# Antibody substitutions against a bacterial precorrin methylase

Target, precorrin methylase: MIVEFGMGTSLRRGDYTEAAARAVRAALWRNSINLAEYMGVEKGDMRIEVRIACAKPEAVDVAELAGIFPYGQITFAVEKGGLDVERPEGVGKPMVMAQAALIVSLEVLQ

Starting antibody Fv (heavy-chain residues prefixed H:, light-chain residues L:, each chain numbered sequentially): VH: EVQLLESGGGLVQPGGSLRLSCAASGFTVSRYHMSWVRQAPGKGLEWVSSIIAYFGDTYYADSVKGRFTISRDNSKNTLYLQMNSLRAEDTAVYYCARYVIGVGSDKTYSEVWGQGTTVTVSS VL: QAVLTQPASLSASPGASASLTCTLRSGIRVGGYNIYWYQQKPGSPPQYLLRYYSDSDKQQGSGVPSRFSGSKDASANAGILLISGLQSEDEADYYCMIFYGEDAVFGGGTKLTVL

Co-folded model of the target and the binder:
């Protein structure tokens, strides 16, 4: 089991799904390409649990998040968290932040 | 209501080019994993190309790499397939599809397919 | 070697059950894959039926009757589409699909005849 973390924001649009997608992409960038090659396994044998934390979990559309993956052994859980920041002078939408944890399991190593 | 409508098919000579369009309504194309899938006459389904949500990374079947290009235009909410150096074996009905990959038991997520557009490559 | 293999045809009686198989090639374990199923009637586009990974991780397509269900047979290395209470409208071609790396890979399809 390997765990990777990422953080993402939506500074202009206040879009929780966009922030979550960026958080996931940041976590994937660190290790996703090398894991299957390093372990000597097929990408299809990997199971990835994606945990998202943000201030409004109900605003995250997991069907859109699923679309950032090229392969299909992915599950999602969205929970309360994040650290939204108000804009200066309180004008407009807050700057939205999301955190992601990618929990990678290998069926072969069960 | 989610709909996909393909267009731009037709008859073309070998070595020719054609651009297919897939107009989407009821959802934002750039927010989903989108694909082209083809079906030759009397044959099964064959995946052609995909573009991922948000970041727009593209993937191609080996049979079309270097000849076909998938793209999208967010202002028109439209997916495209540029097909160059066409061959007889590219003759097929081409479908565009919105995939929902590996998401739990939530019934609000569903794949959507268009009606298809026919490409015939013949001399 | 084909990644997914489906029988070319299957026949069953109205009211009976049909069990359609989707066998993965040697070296690929069915337990690690989401198995997607599609129905295609003549002259129409494919329609998504369901996805099956496990009994706790599966999805029925929108508007798809509950008499359509998925499962796996690990000993046969196969995904299974079960159609119970067969109706004449179930006569169609059925395709399975998996994501194999970055590729979407389809089986060859099974023509189901309801007699």

All structures and outcomes here came from computational prediction, and none was measured.

## Design 1: H:F55→W

With H:F55→W, the antibody underperformed the starting design in silico. In CDR-H2, the phenylalanine had rested against the target's helical residues A21, R25 and I68. The tryptophan variant could not be placed reliably, perhaps because its larger ring did not fit that surface.

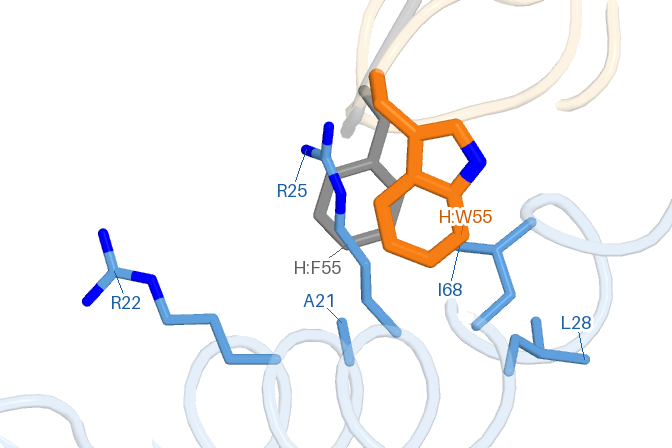
H:F55→W, with the old side chain gray, the new one orange, and target residues including A21, R25 and I68 blue. Only one of the repeated predictions is pictured each time, with dashes for its possible hydrogen bonds; the text counts only contacts that most of the models share.

## Design 2: H:H33→T/L:G32→K

The modelled interface deteriorated with H:H33→T/L:G32→K. The CDR-H1 histidine had touched target G67 and hydrogen-bonded to the F69 backbone, while the CDR-L1 glycine's backbone had bonded to target Q73. No dependable binding mode emerged, and neither substitution could be blamed individually.

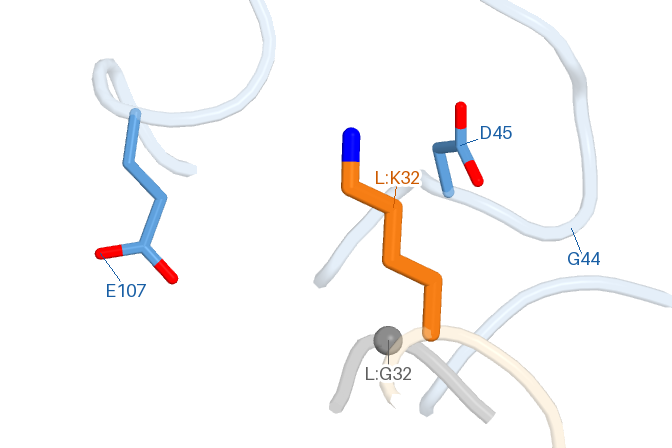
L:G32→K beside target G44, D45 and E107.

## Design 3: H:F55→M/L:D57→W

H:F55→M/L:D57→W fell far behind the start, which remained the incumbent. The pair removed both the ring lying on the target's helices and a CDR-L2 salt bridge to target R47. Either loss might have mattered, but the predicted complex was too uncertain to tell.

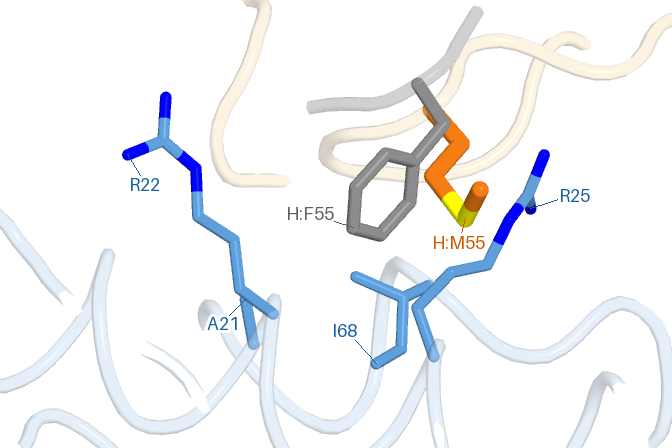
H:F55→M, overlaid on the earlier pose, near target A21, R22, R25 and I68.

## Design 4: H:R31→L

H:R31→L made the modelled interface much worse. This CDR-H1 arginine had formed salt bridges with target D15 and E64. Leucine has no charge to offer two carboxylates, which may explain why the variant found no convincing position on the target.

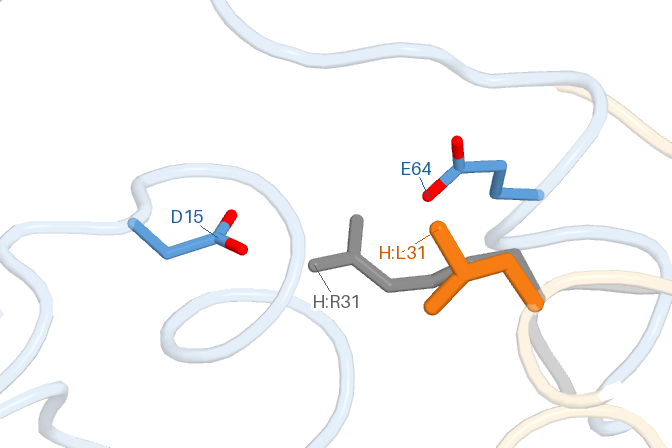
H:R31→L, overlaid on the earlier pose, with target D15 and E64.

## Design 5: H:Y54→T

The H:Y54→T design underperformed by a wide margin in silico. The CDR-H2 tyrosine had nestled among target E18, A21, E64 and I68, hydrogen-bonding to E64. Threonine kept a hydroxyl but was probably too short to fill that space, and its complex could not be modelled reliably.

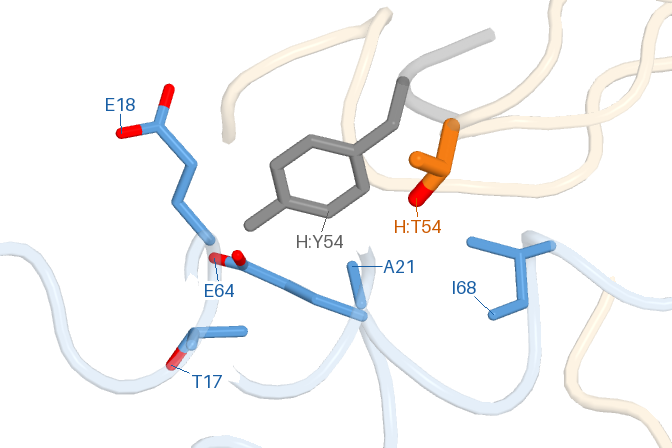
H:Y54→T, overlaid on the earlier pose, among target E18, A21, E64 and I68.

## Design 6: H:Y54→F

H:Y54→F outperformed the start in silico and became the incumbent. Phenylalanine gave up the hydrogen bond but still lay against target A21, E64 and I68, touching T17 in place of E18. Elsewhere, H:V103 gained contact with target A66 and F76, while L:Y53 lost contact with R47. Together with the threonine result, this suggested that the ring mattered and the hydroxyl was dispensable.

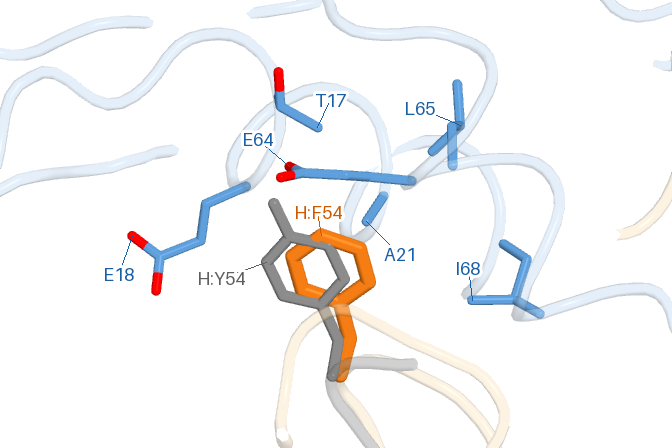
H:Y54→F among target T17, E18, A21, E64 and I68.

## Design 7: H:F54→I/H:I101→A

The modelled interface deteriorated sharply under H:F54→I/H:I101→A. A branched side chain replaced the ring between the target's helices, and the CDR-H3 isoleucine that had touched target A66 was shortened. Lost hydrophobic packing was a plausible cause, though there was no trustworthy structure and the effects could not be separated.

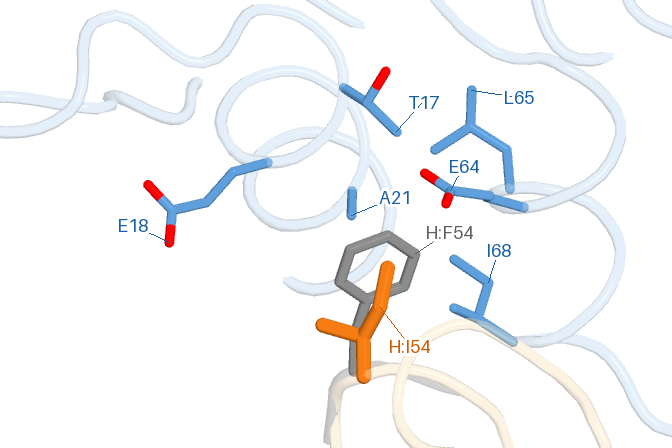
H:F54→I near target T17, A21, E64 and I68.

## Design 8: L:E102→T

L:E102→T improved the modelled interface and was carried forward alongside H:F54. The CDR-L3 glutamate's salt bridge to target K43 disappeared, but threonine preserved the contact with P70. L:Y53 returned to target R47 with a hydrogen bond, H:F54 reached E18, and H:V103 left A66. The salt bridge was apparently expendable, and the benefit may have come from these adjustments elsewhere.

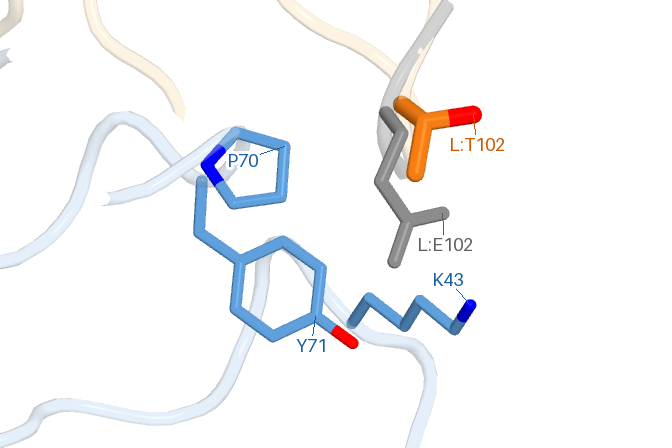
L:E102→T beside target K43, P70 and Y71.

## Design 9: H:R31→H

With H:R31→H, the design greatly underperformed the new incumbent in silico. Histidine touched target E64 and hydrogen-bonded to it, but the salt bridges to D15 and E64 were gone. H:F54, H:I101 and H:V103 also lost some packing. Shorter and mostly neutral, histidine seemed a poor match for the acidic pair.

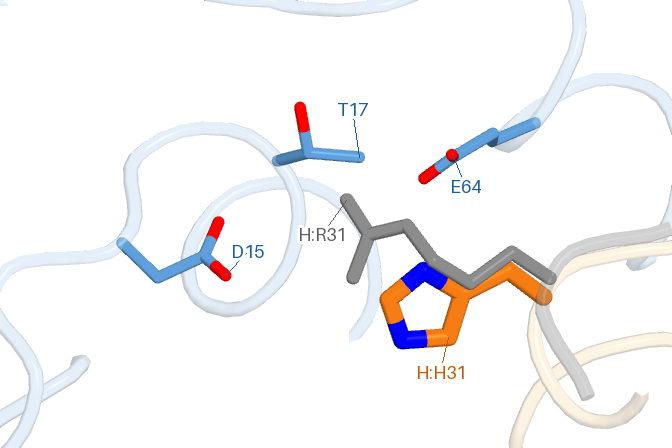
H:R31→H with target D15, T17 and E64.

## Design 10: H:F55→M

On its own, H:F55→M caused a large deterioration in the modelled interface. Phenylalanine had covered target A21, R22, R25 and I68, whereas methionine retained only R25 and I68. Contacts also shifted around H:F54, H:I101 and the light chain. Given the tryptophan result, this site appeared to prefer a flat ring of moderate size.

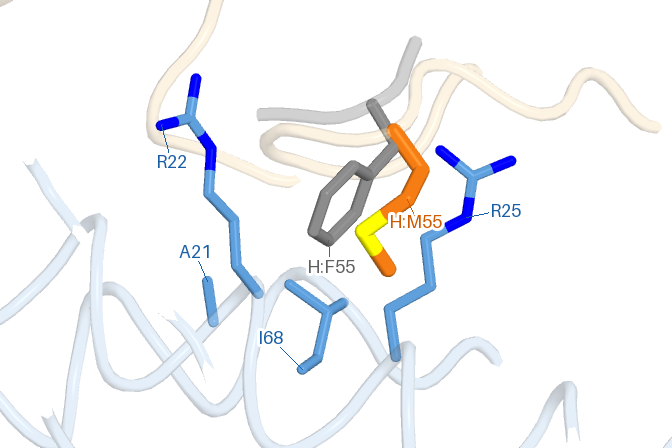
H:F55→M against target A21, R22, R25 and I68.

## Design 11: H:Y32→R/H:H33→K

H:Y32→R/H:H33→K outperformed the incumbent in silico and replaced it. In CDR-H1, arginine leaned on target E64 as tyrosine had, while lysine kept the G67 contact and added a hydrogen bond to the P70 backbone. L:N34 switched its hydrogen bond from target G72 to Q73, and H:F54 and H:I101 lost contact with E18 and G72, respectively. Lysine's reach or extra positive charge near E64 could have helped, but neither substitution was tested alone.

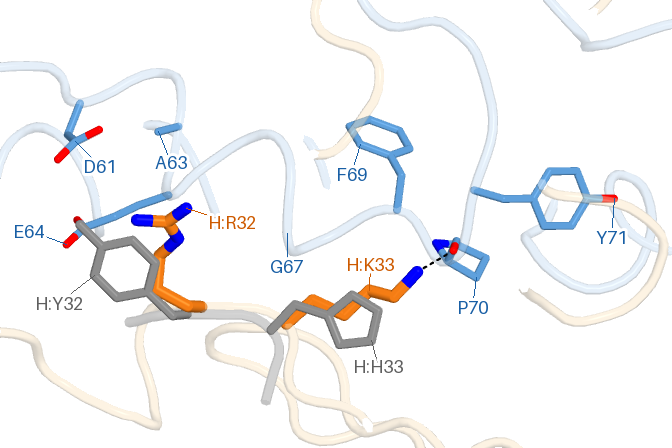
H:Y32→R/H:H33→K near target D61, E64, G67 and P70.

## Design 12: L:Y53→Q

L:Y53→Q left the computed result essentially unchanged, so the incumbent stayed. The CDR-L2 tyrosine had hydrogen-bonded to target R47 and lain against R47 and Q73. Glutamine only grazed those residues and target L109, suggesting that the tyrosine's contacts contributed little.

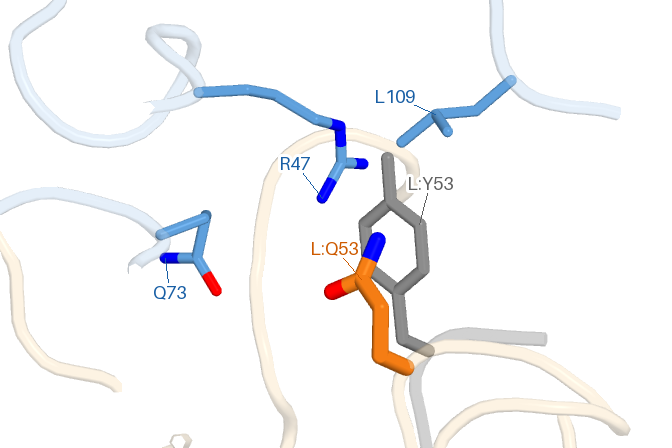
L:Y53→Q beside target R47, Q73 and L109.

## Design 13: L:Y53→F

The L:Y53→F design roughly matched the incumbent in silico and was not retained. Phenylalanine made no consistent contact with the target, while H:Y109 picked up target V62. Again, the hydrogen bond to R47 looked optional.

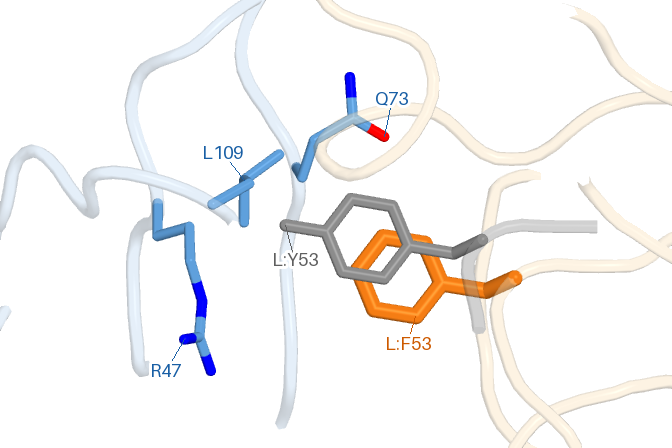
L:Y53→F with target R47, Q73 and L109.

## Design 14: H:R31→K

The modelled interface worsened with H:R31→K. Lysine kept the positive charge and still touched target E64, yet formed neither salt bridge. Charge alone was apparently insufficient: arginine's longer side chain and broad guanidinium group may be needed to span D15 and E64.

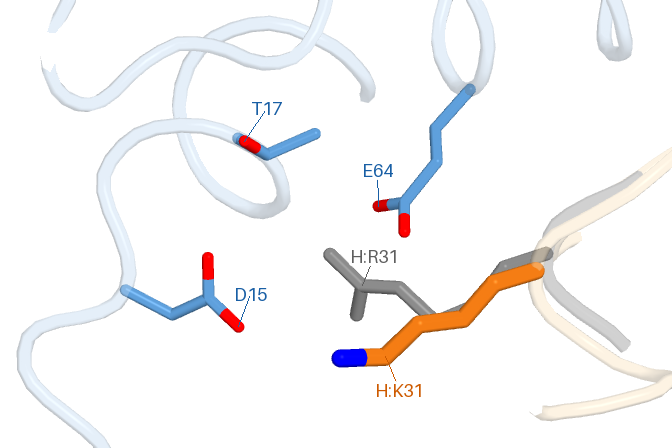
H:R31→K near target D15, T17 and E64.

## Design 15: H:K33→W

H:K33→W underperformed the incumbent in silico. Tryptophan settled against target P70 and Y71, giving up lysine's G67 contact and its hydrogen bond to the P70 backbone. L:R29 also reached target L109. The new packing seemingly did not compensate for what lysine had provided.

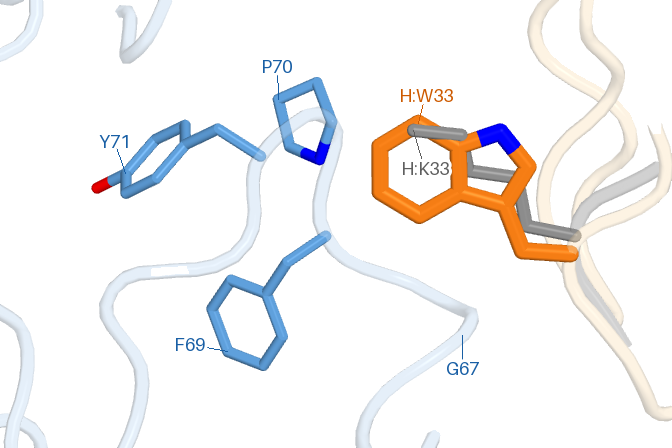
H:K33→W beside target G67, F69, P70 and Y71.

## The best design and what the target wants

Design 11 was the best overall, carrying H:Y32→R/H:H33→K/H:Y54→F/L:E102→T. It far outperformed the start in silico, and its interface was predicted with confidence.

Final sequence: VH: EVQLLESGGGLVQPGGSLRLSCAASGFTVSRRKMSWVRQAPGKGLEWVSSIIAFFGDTYYADSVKGRFTISRDNSKNTLYLQMNSLRAEDTAVYYCARYVIGVGSDKTYSEVWGQGTTVTVSS VL: QAVLTQPASLSASPGASASLTCTLRSGIRVGGYNIYWYQQKPGSPPQYLLRYYSDSDKQQGSGVPSRFSGSKDASANAGILLISGLQSEDEADYYCMIFYGTDAVFGGGTKLTVL

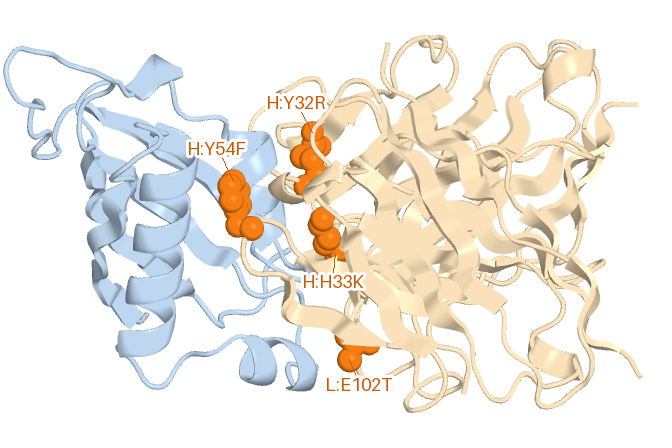
The final complex, with the target pale blue, the binder pale orange, and side chains differing from the start as orange spheres.

The predictions favored a heavy-chain grip on the target's helices: arginine at H:31 to bridge target D15 and E64, and phenylalanines at H:54 and H:55 to cover the surface around A21 and I68. They also favored H:R32 and H:K33 as a pair, with lysine reaching the target's P70 backbone. Backbone hydrogen bonds from H:G102 and H:G104 to target I74, and a salt bridge from H:D57 to R25, were present but never tested by substitution.

On the light chain, the predictions preferred threonine to glutamate at L:102 and accepted tyrosine, glutamine or phenylalanine at L:53, so not every polar contact needed preserving. They argued against replacing H:R31, even with lysine, against removing the ring at H:54 or H:55, and against tryptophan at H:33 or H:55.